# Substitutions in a minibinder against a MalT-like TPR protein

Target sequence, from a bacterial MalT-like TPR region domain-containing protein: MHPLMAHCHLGLGTLYLKMARQEQARAELSTAVELFRAMDMTFWLPQAEAALAQGDGSGSLERGSS

Starting sequence of the 88-residue minibinder: SRRDREIGQMLIDFIRIKGRAGLAIVAEAKAKESPAEVRRIKRLIVNELRDQLTNLAAHYLKMGSPAIERGANEAFRIWRRIAKAILN

Here is the predicted structure of the unmutated complex.
């Protein structure tokens, strides 16, 4: 299994956050979190989770990690 | 080692994939946004891609591998080419 996909999803999601594209960011970051968890990549996972939480701040009620 | 060469190639593939995504985002912005906003988006993308590549490469460069180092150097050369294409 190749971590390339997780890194690409995290990168694109973070970029969308900086562009205020919250729905696209959420989709990409959710995928990145899922992949990092599946690969047990503890260095990268908190960064992806923090970015996902930031993208969900505009009125969504899902604020916790899951 | 084979694993080290694969990591180096991953850095290269990362910036190629993200570069293509960046060009697509710029093309979309050109259809919708003012020239000033397009310029802002171009700079944002170029800087973000460099920061992401820098952070990713820094993580793997800790392994001290010449093969990873060669892949990182090539990835940054590709980023420079992508940055020129985006900013044009």
């Amino acid at each position: 299994m190749h971590p390339l996909m997780a890194h690409c999803h995290l990168g694109l999601g973070t970029l969308y956050l900086k562009m205020a594209r919250q729905e696209q960011a959420r989709a990409e970051l959710s995928t990145a979190v899922e992949l990092f968890r599946a690969m047990d990549m503890t260095f990268w996972l908190p960064q992806a989770e923090a970015a996902l939480a930031q993208g969900d701040g505009s009125g969504s009620l899902e604020r916790g990690s899951s | 080692s084979r694993r080290d060469r694969e990591i180096g190639q991953m850095l290269i593939d990362f910036i190629r994939i993200k570069g293509r995504a960046g060009l697509a985002i710029v093309a979309e912005a050109k259809a919708k946004e003012s020239p000033a906003e397009v310029r802002r988006i171009k700079r944002l993308i170029v800087n973000e891609l460099r920061d992401q590549l820098t952070n990713l490469a820094a993580h793997y460069l800790k392994m001290g591998s010449p093969a990873i180092e060669r892949g990182a150097n090539e990835a940054f050369r590709i980023w420079r080419r992508i940055a020129k294409a985006i900013l044009n």

The site was largely helical, comprising the target's P3, L4, H7, C8, G11, L12, L15, Y16, K18, M19 and W44, with R21 and F43 in loops. Binder helix 1 ran along it from M10, beside the target's P3, to E28, which formed a salt bridge with the target's R21. Binder helix 2 ran back from the target's M19 and K18, past G11, to H7, F43 and W44.

All structures and effects on binding described here were computed, not measured. Each variant was compared with the parent sequence, meaning the best design at that point.

## D4E

D4E was predicted to leave binding essentially unchanged and was not retained. Neither aspartate nor the longer glutamate made a persistent target contact from this position early in helix 1.

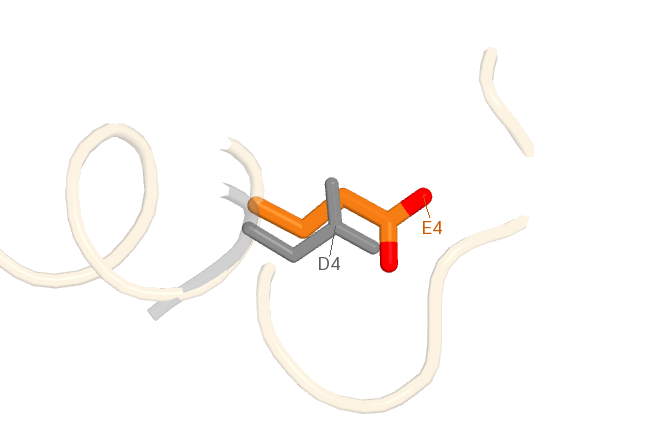
D4E, with no target residue near enough to draw; close-ups show the old side chain in gray, the new in orange and target residues in blue. These views use one predicted model apiece and draw its polar contacts as dashes; the discussion ignores those that don't recur across predictions.

## H59N

H59N was predicted to diminish binding and was discarded. Both side chains lay against the target's F43 and W44 from helix 2. Asparagine is smaller and has no ring, so it probably matched this aromatic pair less well.

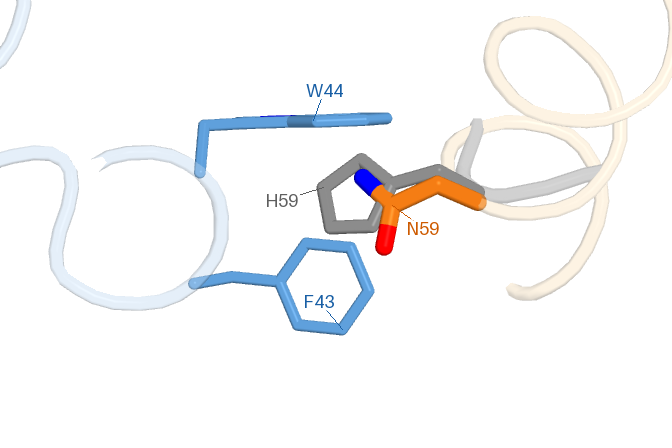
H59N beside the target's F43 and W44.

## I25Y

I25Y greatly diminished predicted binding, so isoleucine stayed. In helix 1, I25 rested against the target's Y16 and M19. Tyrosine kept M19 and hydrogen-bonded to the target's R21, but lost Y16. The new bond apparently could not compensate for a poorer hydrophobic fit.

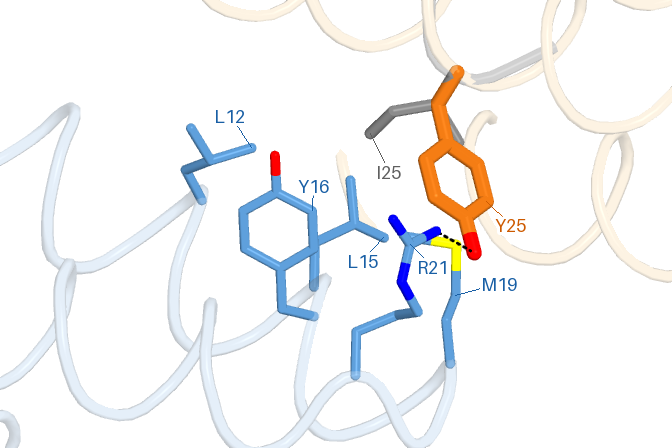
I25Y among the target's L12, L15, Y16, M19 and R21.

## F14W+L44F

Together, F14W+L44F were predicted to boost binding, and this variant became the parent sequence. In helix 1, tryptophan preserved phenylalanine's contacts with the target's H7 and C8, reached L4, and hydrogen-bonded to the H7 backbone, which its ring NH makes possible. In helix 2, L44 had met only the target's K18, whereas F44 also covered L15 and M19.

Elsewhere, binder Y60 settled against target H7, binder I45 lost target L15, and binder K32 approached the like-charged target R21. This variant alone could not assign the gain to either substitution.

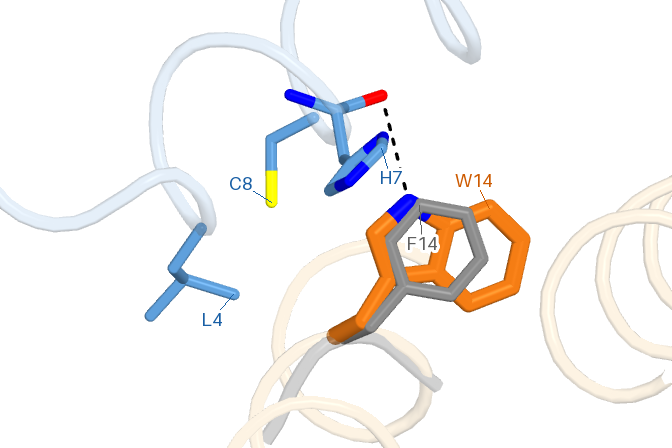
F14W with the target's L4, H7 and C8.

## F44Y

F44Y was predicted to diminish binding sharply and was rejected. Where phenylalanine had covered the target's L15, K18 and M19, tyrosine only grazed L15 and K18. Binder K18 also lost a hydrogen bond to the target's C8 backbone, and binder Y60 its packing against target H7. The added hydroxyl may have been hard to accommodate on this mostly nonpolar patch.

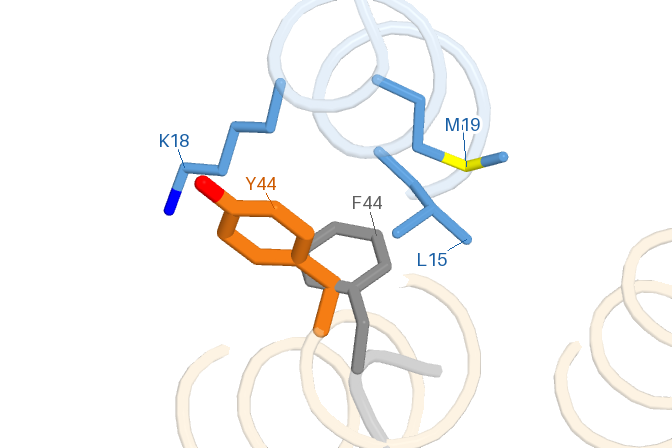
F44Y facing the target's L15, K18 and M19.

## I25V+E28Q

The I25V+E28Q variant diminished modelled binding and was set aside. The shorter valine kept the target's M19 but lost Y16, while neutral glutamine reduced the salt bridge with target R21 to a glancing contact. Either helix 1 change, or both, could have been responsible.

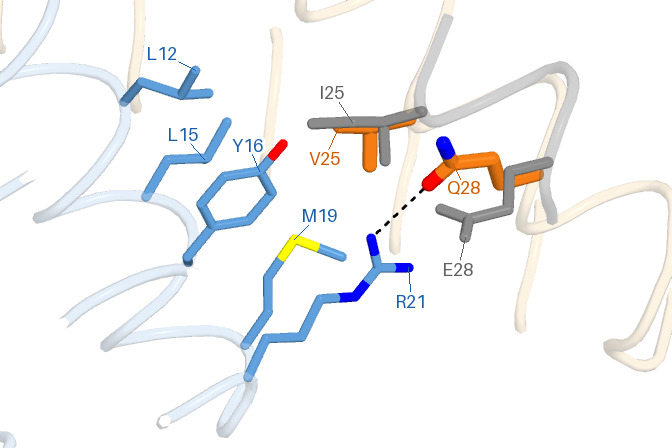
I25V+E28Q with the target's L12, L15, Y16, M19 and R21.

## H59L

Predicted binding was greatly diminished by H59L, so histidine remained. Leucine still touched the target's F43 and W44. Binder I41 gained target M19, but binder K18 lost its bond to target C8 and binder Y60 its packing against target H7. Taken with H59N, this suggested that histidine's flat, polar ring suited the aromatic pair better than an amide or an aliphatic group.

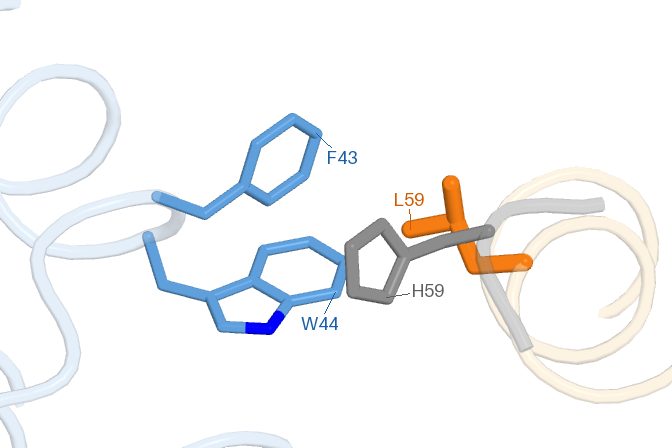
H59L next to the target's F43 and W44.

## F44L

The reversion F44L was predicted to make little difference, and the parent sequence kept F44. Leucine held the target's K18 and M19 but lost L15, while binder I41 and I45 picked up target M19 and L15, respectively, perhaps compensating. Because this variant differed from the start only by F14W, tryptophan probably accounted for most of the earlier gain.

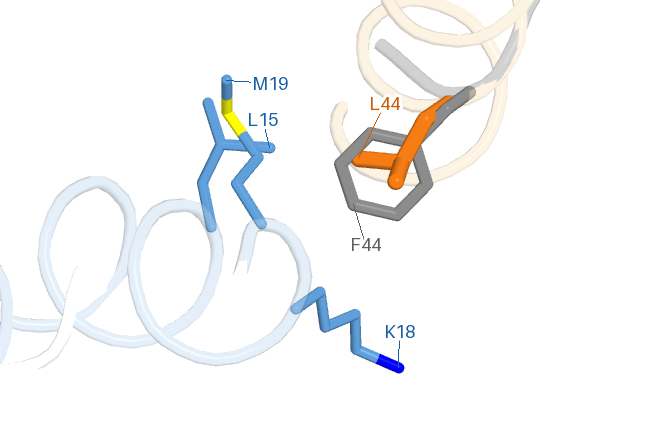
F44L with the target's L15, K18 and M19.

## I17V

I17V had no clear effect on computed binding and was not adopted. From helix 1, isoleucine touched the target's L4 and C8, whereas valine reached only C8. The L4 contact appeared dispensable, possibly because other binder residues also covered it.

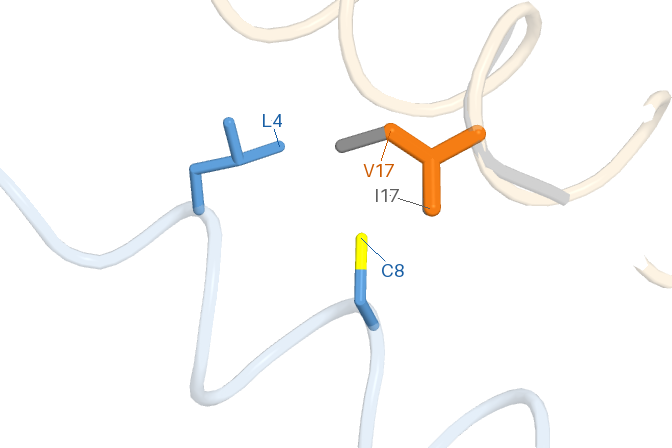
I17V near the target's L4 and C8.

## I25Y in the F14W+L44F background

On this parent sequence, I25Y was again predicted to diminish binding greatly and was dropped. Tyrosine once more traded the target's Y16 for a hydrogen bond to R21. Binder K18's bond to target C8 and binder Y60's packing against target H7 also disappeared. The repeated result pointed to a poor local fit for the bulky ring.

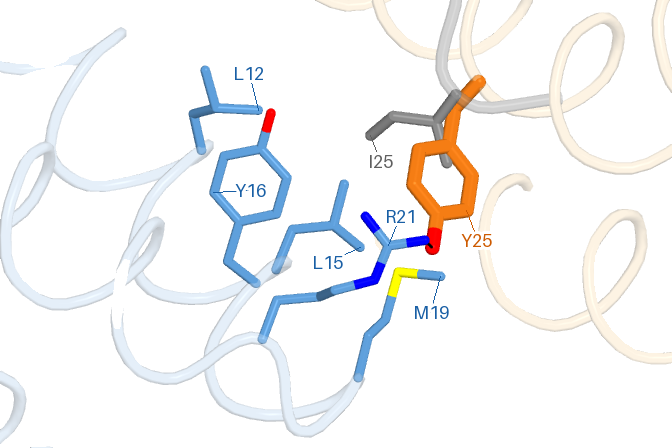
I25Y surrounded by the target's L12, L15, Y16, M19 and R21.

## Q52Y

Q52Y was predicted to diminish binding severely and was rejected. In helix 2, glutamine lay over the target's G11 and hydrogen-bonded to its backbone, which glycine's lack of a side chain leaves accessible. The tyrosine variant could not be placed reliably, so its contacts were unknown. A large, rigid ring plausibly could not reproduce that close approach.

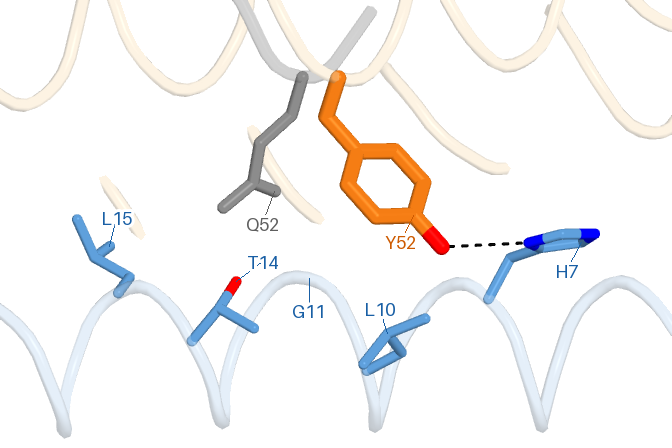
Q52Y with the target's H7, L10, G11, T14 and L15.

## E28A

E28A diminished predicted binding, so glutamate was kept. Alanine lost the salt bridge to the target's R21 and made no lasting contact, and binder K18's bond to target C8 was also lost. This supported a useful role for the charge pair, consistent with I25V+E28Q.

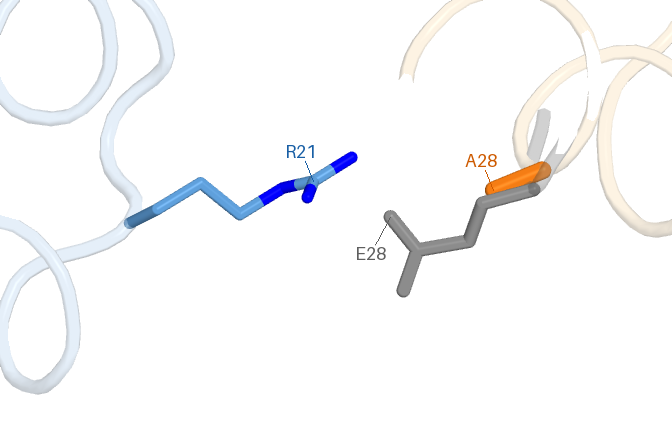
E28A opposite the target's R21.

## L56F

L56F was predicted to diminish binding and was not carried forward. Both residues contacted the target's H7 and W44 from helix 2, so the contacts did not explain the loss. Phenylalanine may have been too bulky for this space.

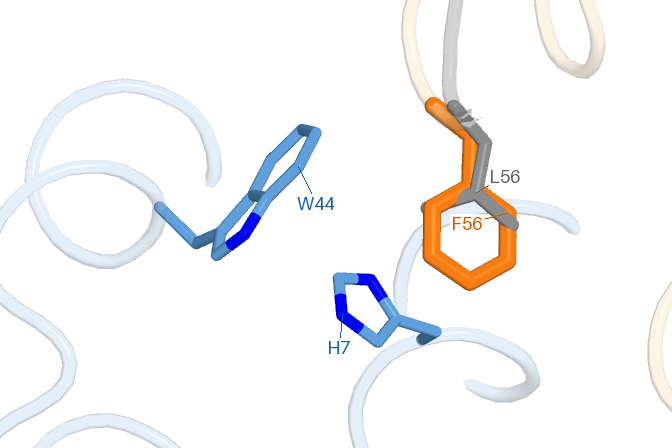
L56F beside the target's H7 and W44.

## K18M

The binder substitution K18M was predicted to boost binding and joined the parent sequence. Lysine, in helix 1, had touched the target's C8 and hydrogen-bonded to its backbone; methionine instead lay across the target's G11 and L12. Binder I25 gained target L15, while binder W14 lost target L4.

A flexible, uncharged side chain probably suited this nonpolar surface by avoiding the cost of partly burying a charge. The lysine hydrogen bond was evidently not essential.

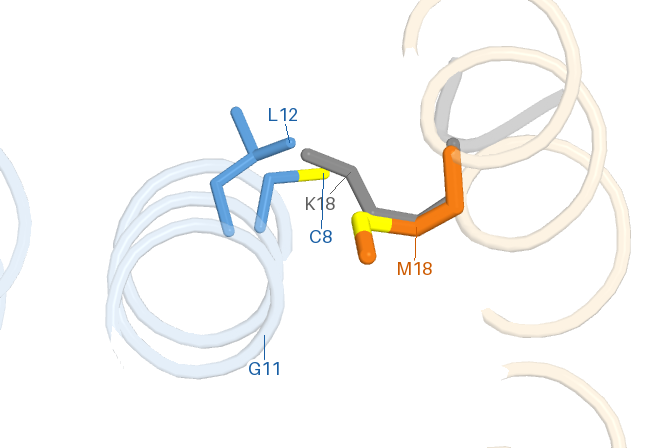
Binder K18M with the target's C8, G11 and L12.

## A21L

With A21L, predicted binding stayed about level, and alanine was retained. Leucine turned a marginal helix 1 contact with the target's L12 into a fuller one, but binder E48 lost target L15. The two changes may have offset each other.

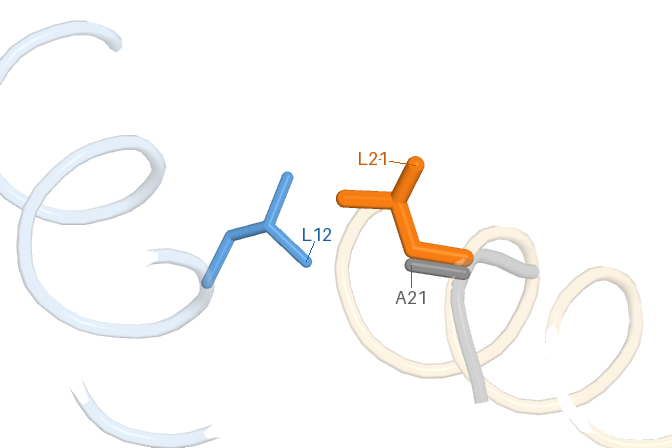
A21L next to the target's L12.

## K32W

K32W was predicted to be roughly neutral and was not adopted. It removed a positive charge in helix 1 near the target's R21, but tryptophan found no stable contact, although binder I41 gained target M19. Any repulsion from the lysine therefore seemed minor.

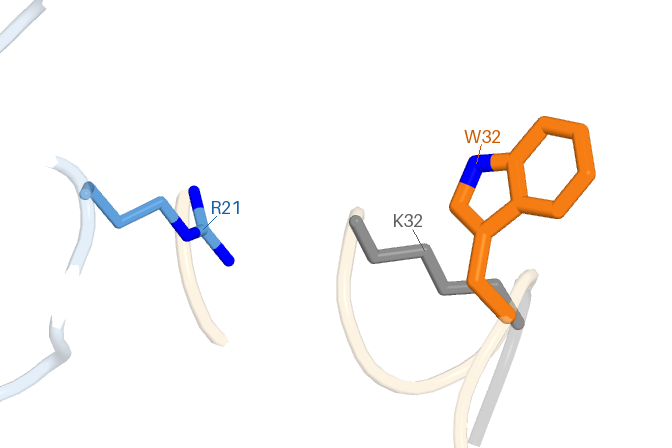
K32W near the target's R21.

## F44L in the K18M background

Tried again after K18M, F44L left computed binding much the same, and F44 stayed. Leucine kept the target's K18 but lost L15 and M19. Binder I41 took up target M19, while binder I25 lost target L15. Position 44 again appeared to accept either nonpolar residue.

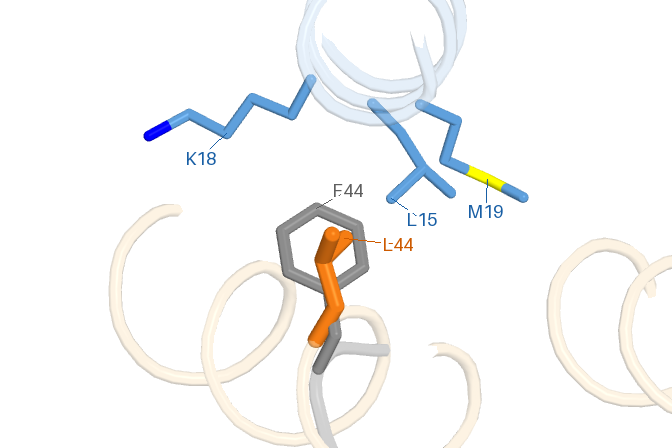
F44L alongside the target's L15, K18 and M19.

## I17Y

I17Y was predicted neither to boost nor to diminish binding appreciably and was not kept. Tyrosine preserved contact with the target's C8 and exchanged L4 for L12. Together with I17V, this suggested a position tolerant of different side-chain sizes.

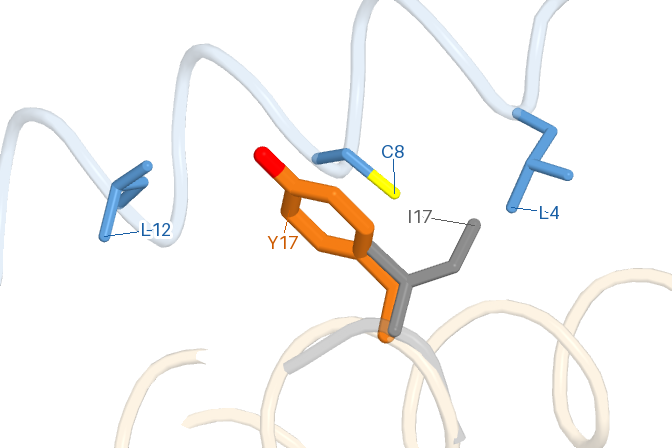
I17Y with the target's L4, C8 and L12.

## F14W+K18M+L44F

The best design overall carried F14W+K18M+L44F. It was predicted to bind far better than the starting sequence, and its interface was modelled with confidence.

Final sequence: SRRDREIGQMLIDWIRIMGRAGLAIVAEAKAKESPAEVRRIKRFIVNELRDQLTNLAAHYLKMGSPAIERGANEAFRIWRRIAKAILN

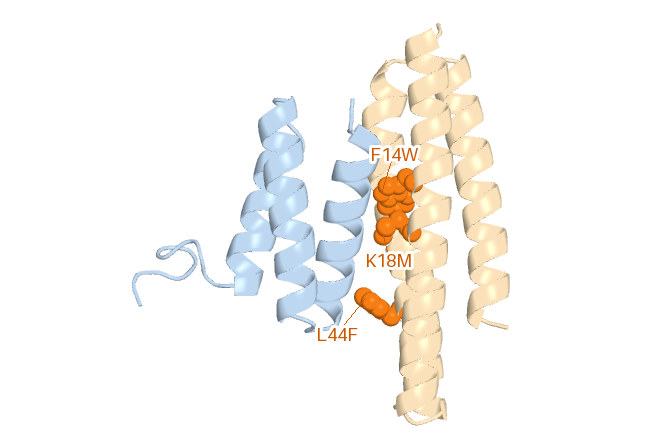
The final complex, with the target in pale blue, the binder in pale orange and the side chains of F14W+K18M+L44F as orange spheres.

The predictions favored nonpolar coverage of the target helix, combined with hydrogen bonds to its backbone. On binder helix 1, that meant tryptophan at 14 bonding to target H7, methionine at 18 over target G11 and L12, isoleucine at 25 against target Y16 and M19, and glutamate at 28 paired with target R21. On helix 2, they favored phenylalanine or leucine at 44, glutamine at 52 bonding to target G11, leucine at 56 against target H7 and W44, and histidine at 59 against target F43 and W44.

Binder M10, D13, I45, E48 (salt-bridged to target K18) and Y60 (hydrogen-bonded to target H7) completed the interface but were never varied. Binder positions 4, 17, 21 and 32 tolerated the substitutions tried, without predicted gain. The predictions argued most strongly against tyrosine at 25, 44 or 52 and leucine at 59, and also against asparagine at 59, phenylalanine at 56 and removal of the negative charge at 28.